Minibinder variants against a Rhodococcus A/B barrel protein

The starting design was a 65-residue minibinder set against a stress-response A/B barrel domain-containing protein from Rhodococcus.

Target sequence: MLIHVVTFTFKPSISTSEIDEFQEDFKFFVDQIPYARNVRHGIDLGTRPNNASYALLAHFQDEADFQQYLDHPLHKELIQSTIVPKCESWLGTQFLTAE

Starting design: SREEAIRAAREMMEAVVEVRAARGDSFQELAPIIRIYDSIDQNIENLTLEQIEALYEELAEIARQ

Predicted starting complex, target first:
């Protein structure tokens, strides 16, 4: 099992409506990728200093499925249309687990 | 050939998406275009040449808009 975690930091200028659009785009996107499993994403609680703004966690069966996700045209378009315009930065980590 | 049809569909999808993104279409407006190509790529072994050509025509019709 491969676990993919990514956090996003919104641009300071982001509006509430832009945050809603970001979240709706992610919801729509996730529904299109059936081999990305147990996907969770959401807005940071805002209770801790130095936290990111938003996070996504996903499970992939193996590195091949993760590579397919990385190369997926919808993922590339999500980056260009949703992530780049609204985020100042993001940071991803992938690790392997037994289950 | 099927391989030529798939490559043509990918190129058409990429061109249409690039033009529409440049004019300000949202992710949710662009995604259906990409899904037409994705349906070809994900199902290539199960699609007939006629089915592939029909999906290509959907992309070409969108490109003419």
């Amino acid at each position: 099992m491969l676990i993919h975690v990514v956090t996003f930091t919104f641009k300071p200028s982001i509006s509430t409506s832009e945050i809603d659009e970001f979240q709706e785009d992610f919801k729509f996107f996730v529904d299109q990728i059936p081999y990305a499993r147990n996907v969770r994403h959401g807005i940071d609680l805002g209770t801790r200093p130095n936290n990111a703004s938003y996070a996504l966690l996903a499970h992939f069966q193996d590195e091949a499925d993760f590579q397919q996700y990385l190369d997926h045209p919808l993922h590339k378009e999500l980056i260009q249309s949703t992530i780049v315009p609204k985020c100042e930065s993001w940071l991803g980590t992938q690790f392997l687990t037994a289950e | 050939s099927r391989e030529e049809a798939i490559r043509a569909a990918r190129e058409m999808m990429e061109a249409v998406v690039e033009v529409r993104a440049a004019r300000g279409d949202s992710f949710q407006e662009l995604a259906p275009i990409i899904r037409i190509y994705d349906s070809i790529d994900q199902n290539i072994e199960n699609l007939t040449l006629e089915q592939i050509e029909a999906l290509y025509e959907e992309l070409a019709e969108i490109a003419r808009q």

Every structure and outcome here reflects a computed view of the interface, and none was measured at the bench.

The binder rested its second helix on the target. Binder F27 lay among target D25, F28, F29, L74, E77 and L78. Binder Q28 and A31 leaned on target F28, while binder L30 and I34 met the target helix carrying P73, L74 and E77. Further along, binder R35 and D38 hydrogen-bonded to target Q32 and H72, respectively.

The first design carried Q28->F/I34->L. Binder Q28 had hydrogen-bonded to target D25, and binder I34 had touched target P73, L74 and E77. It ranked far worse than the start and could not be placed reliably on the target. Losing the hydrogen bond or reshaping the aliphatic side chain could have been responsible.

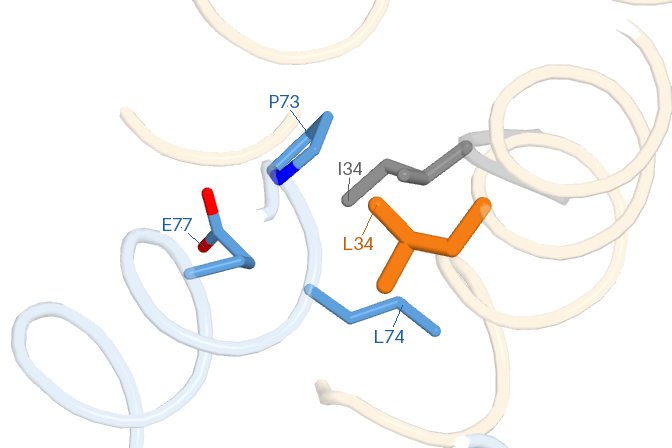
Binder I34->L, overlaid on the earlier pose near target P73, L74 and E77, with the old side chain gray, the new one orange and target residues blue. In every panel, a dashed line is a polar contact in that particular model; some don't hold up in repeat predictions, and the text doesn't count them.

In V17->A/Q28->R, the substitutions replaced a first-helix valine that grazed target E77 and the glutamine bonded to target D25. The predicted effect was negative. The pose was uncertain, leaving no contacts to explain the loss.

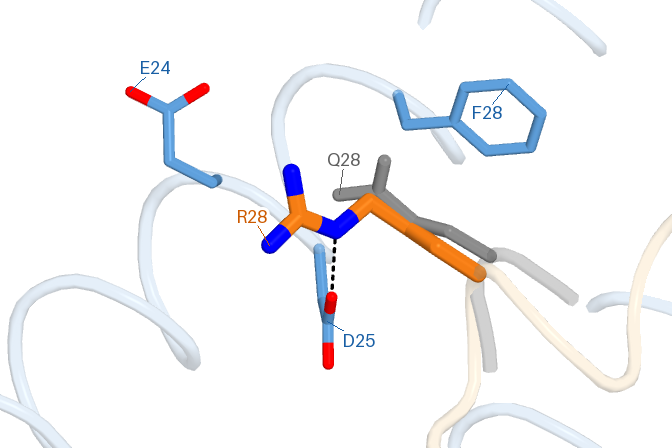
Binder Q28->R beside target E24, D25 and F28.

D38->A/D41->S removed two second-helix aspartates, the first bonded to target H72 and the second without a lasting contact. This ranked better and became the working design. Binder A38 settled against target P73, which binder S41 brushed. Binder Q42 now reached target H72 and P73, and binder F27 added target S81. A methyl group may suit the proline ring, and shedding negative charge may help against an acidic target, but neither substitution was tested alone.

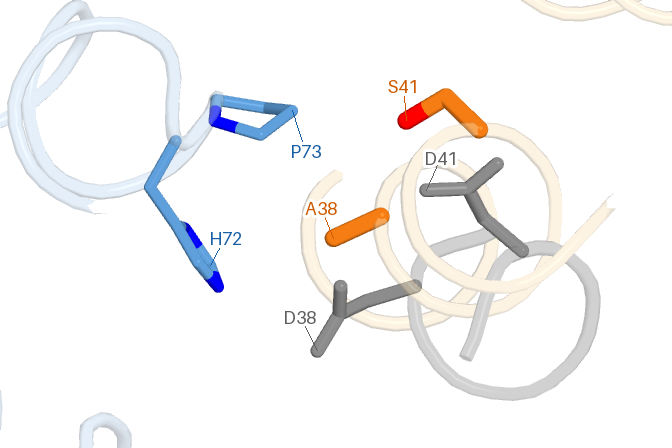
Binder D38->A/D41->S with target H72 and P73.

F27->M replaced the ring nestled among target F28, F29, L74, L78 and their neighbours. On its own it was predicted to be very harmful, and no dependable pose emerged. Methionine is also hydrophobic, so this pocket probably needs the breadth and rigidity of a ring.

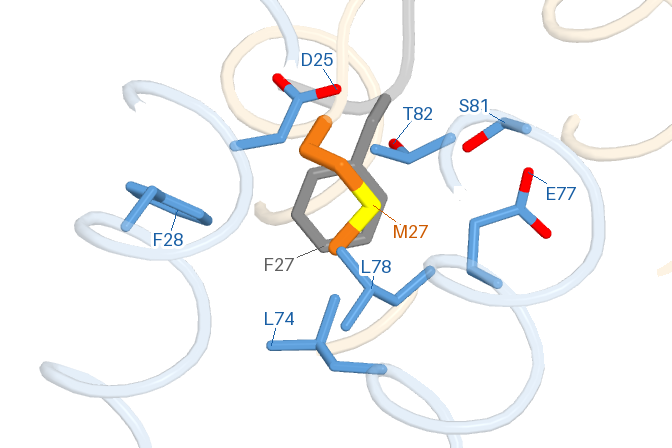
Binder F27->M amid target F28, L74, E77 and L78.

A31->Q enlarged a second-helix alanine lying against target F28. The design fell far below the working design in the ranking, with its placement unresolved. There may be too little room here for a long polar side chain.

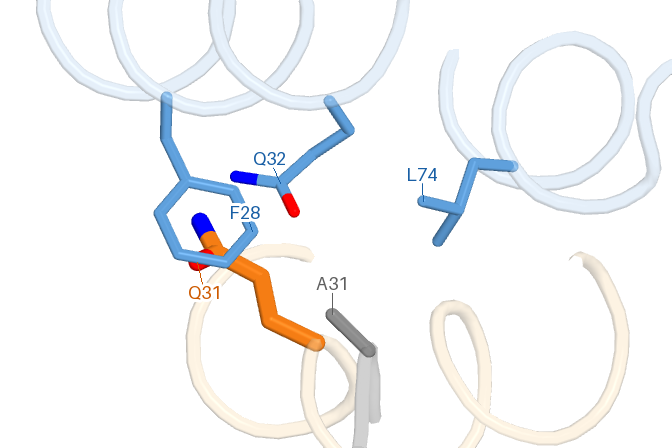
Binder A31->Q, overlaid on the earlier pose, with target F28, Q32 and L74.

Next came Q28->R/L30->I. Binder Q28 had hydrogen-bonded to target D25 and the backbone of target E24, and binder L30 had rested on target E77. The pair underperformed badly in silico and gave no trustworthy pose. Branching close to the backbone may fit poorly at position 30, though that change was not isolated.

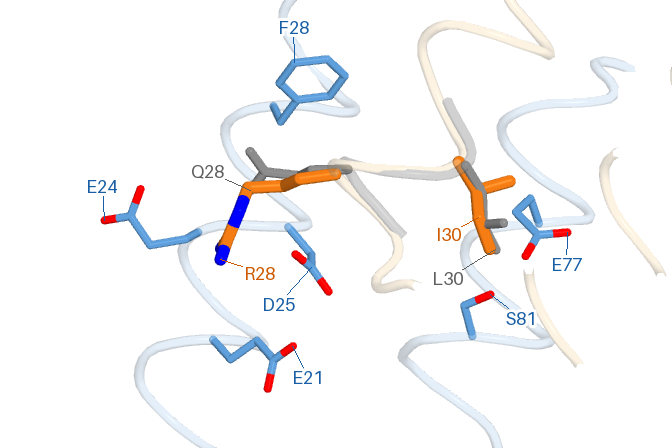
Binder Q28->R/L30->I near target E24, D25, F28 and E77.

Q28->Y/I34->F put aromatic rings in place of the glutamine at target D25 and the isoleucine over target P73, L74 and E77. The predicted effect was strongly negative, and the binder's position became uncertain. Either ring could have crowded the interface.

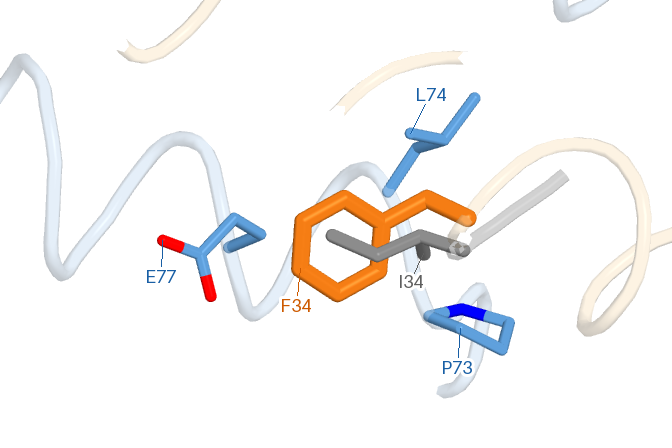
Binder I34->F, overlaid on the earlier pose, with target P73, L74 and E77.

V17->P/R35->N changed the valine skimming target E77 and the arginine that bonded to target Q32 and lay on target L74. It ranked worse. Binder N35 still touched target L74 but lost the hydrogen bond, probably for lack of reach. Binder F27 slipped from target L74 and S81, and binder Y37 from target P73. Proline may also have distorted the first helix.

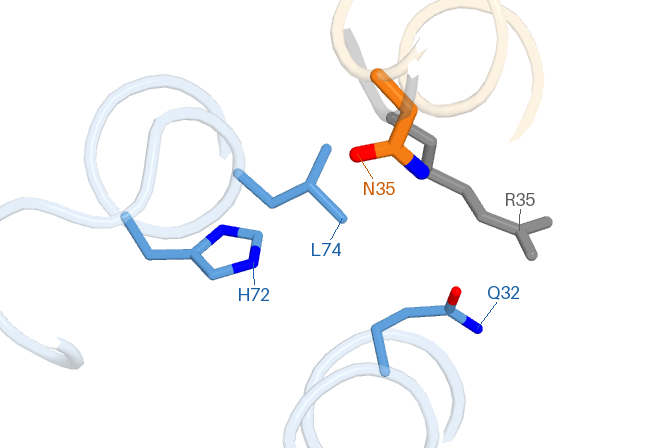
Binder R35->N with target Q32, H72 and L74.

A31->V/Q42->H altered the alanine against target F28 and the second-helix glutamine against target H72 and P73. Together they were predicted to be very harmful, with no clear placement. This fitted the idea of limited space at position 31, although the histidine may have contributed.

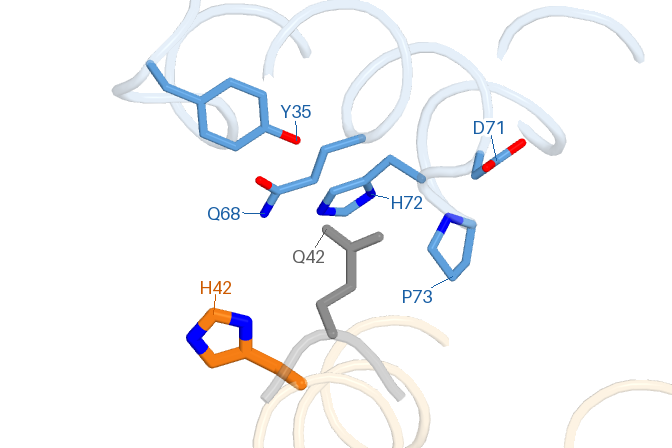
Binder Q42->H near target Y35, Q68, H72 and P73.

V16->I/Q28->R combined a first-helix site lacking any regular target contact with the glutamine bonded to target E24 and D25. It outperformed the working design in silico and took its place. Binder R28 formed a salt bridge with target D25 and stayed against target F28, while binder I16 remained off the interface. Binder Q42 left target P73 and gained a backbone hydrogen bond to target Q68. Charge pairing was a plausible reason, but the same arginine had appeared in two losing designs, so the accompanying substitutions seemed to matter.

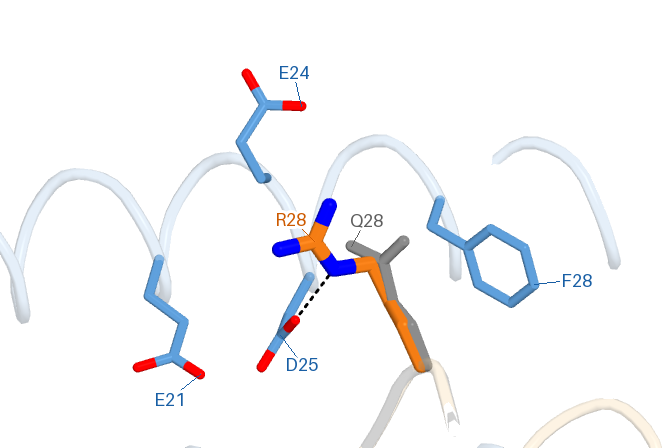
Binder Q28->R with target E21, E24, D25 and F28.

V17->P/R35->N was then applied to this working design, where binder V17 still grazed target E77 and binder R35 still met target Q32 and L74. This time it ranked far worse. Binder P17 held no stable contact, and binder N35 only brushed the arginine's partners. Binder Y37 lost target P73, and binder Q42 lost hydrogen bonds to target Y35 and Q68, suggesting a disturbance that spread along the interface.

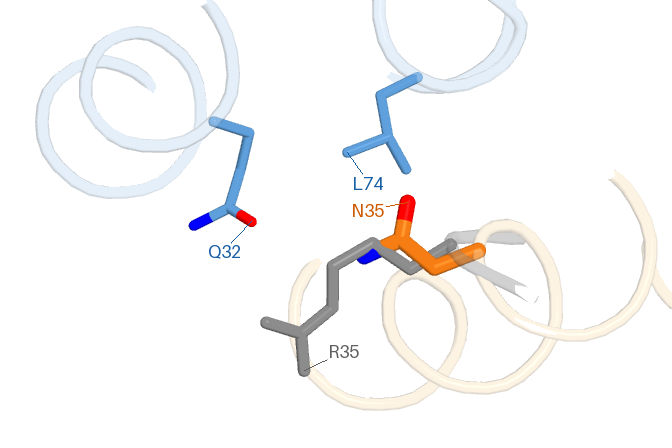
Binder R35->N beside target Q32 and L74.

R28->Q/Y37->R replaced the arginine paired with target D25 and the second-helix tyrosine covering target P73. A large negative effect was predicted, and the pose was unreliable. Since glutamine at position 28 had supported a pose before, suspicion fell more on the change at position 37.

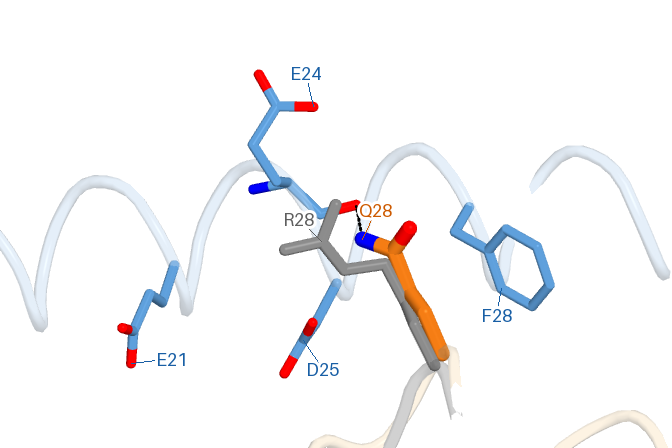
Binder R28->Q near target E24, D25 and F28.

F27->N/I34->V shrank both the ring in the target's hydrophobic pocket and the isoleucine on target P73, L74 and E77. The design underperformed severely in silico and found no definite position. A small polar amide probably could not fill the pocket, and valine offered less packing surface.

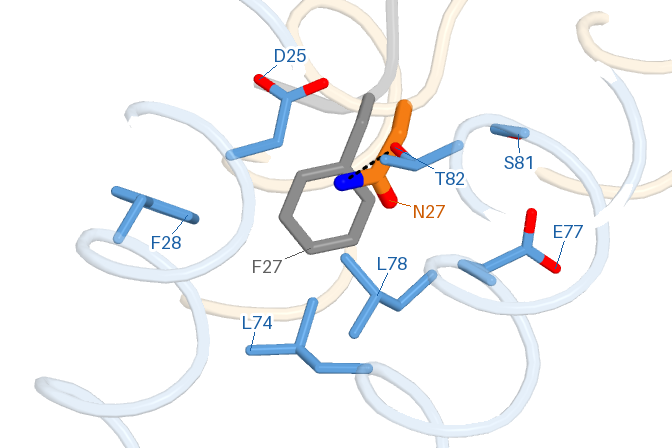
Binder F27->N amid target F28, L74, E77 and L78.

A21->R lengthened a first-helix residue that had no consistent contact with the target. It was predicted to be helpful and joined the working design. Binder R21 made a salt bridge with target E77 and a hydrogen bond to target Q80. The gain belonged to this substitution alone, probably because arginine could span the gap to those polar partners.

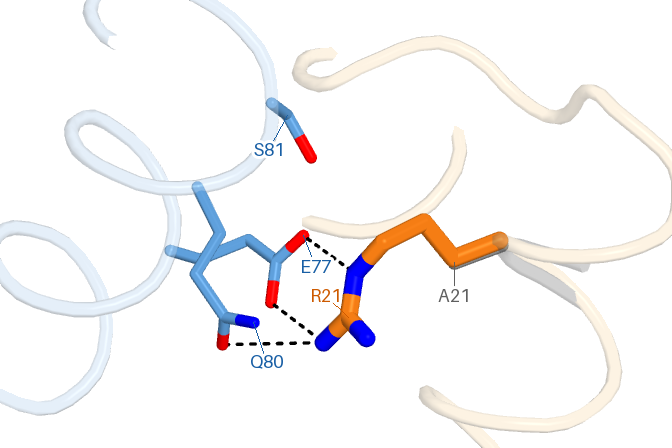
Binder A21->R with target E77, Q80 and S81.

M13->R/R28->E changed a first-helix methionine in glancing contact with target P73 and the arginine that by now only lay against target F28. It ranked far worse, without a credible pose. Repulsion between the glutamate and target E24 and D25 was plausible, but the new arginine could share the blame.

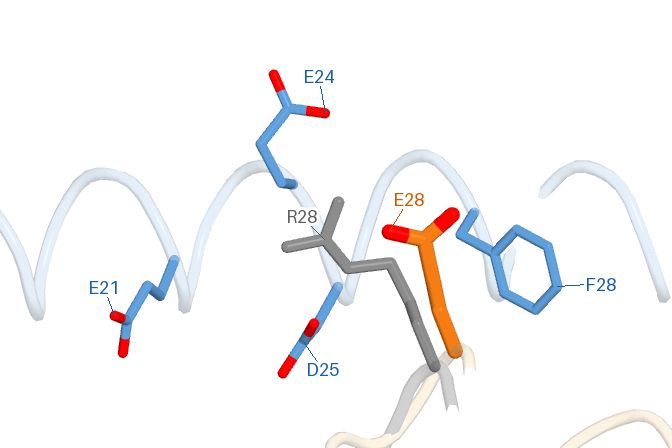
Binder R28->E near target E21, E24, D25 and F28.

R21->A/I34->H removed the arginine linked to target E77 and Q80, along with the isoleucine on target P73, L74 and E77. The combination was predicted to be very harmful and left the placement in doubt. Giving up the salt bridge and putting a polar ring on a largely nonpolar patch may both have been costly.

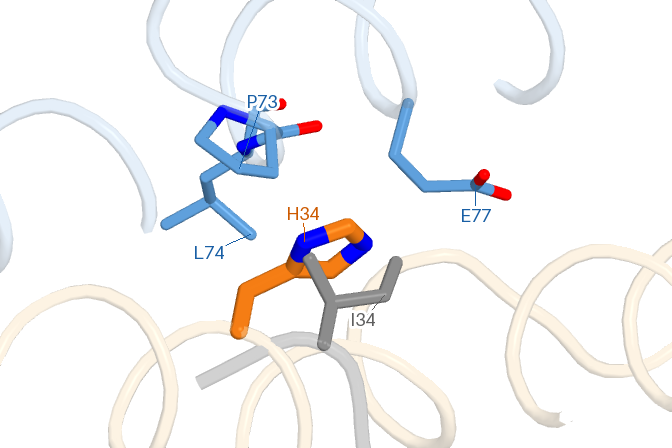
Binder I34->H with target P73, L74 and E77.

The best design overall carried V16->I/A21->R/Q28->R/D38->A/D41->S. It ranked far better than the start, and its interface was predicted with confidence.

Final design: SREEAIRAAREMMEAIVEVRRARGDSFRELAPIIRIYASISQNIENLTLEQIEALYEELAEIARQ

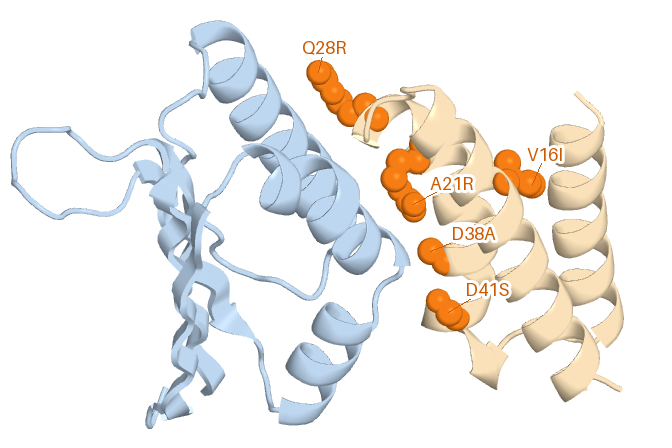
The final complex, with the target pale blue, the binder pale orange and side chains that differ from the start as orange spheres.

Against this target, the predictions favored a nonpolar core on the binder's second helix: phenylalanine at 27 in the pocket lined by target F28, F29, L74 and L78, and a small alanine at 31 against target F28. Single substitutions supported both. Evidence from paired changes favored keeping binder L30 and I34 along the target helix bearing E77, and binder Y37 and A38 over target P73.

Around that core, they favored long polar side chains: binder R21 toward target E77 and Q80 and, less certainly, binder R28 on target F28 near D25, binder R35 toward target Q32, and binder Q42 toward target Y35 and Q68. They argued against losing the ring at binder position 27 or enlarging 31. Designs that replaced the isoleucine at 34, placed an acidic or aromatic residue at 28, or combined a first-helix proline with a shorter residue at 35 also ranked worse.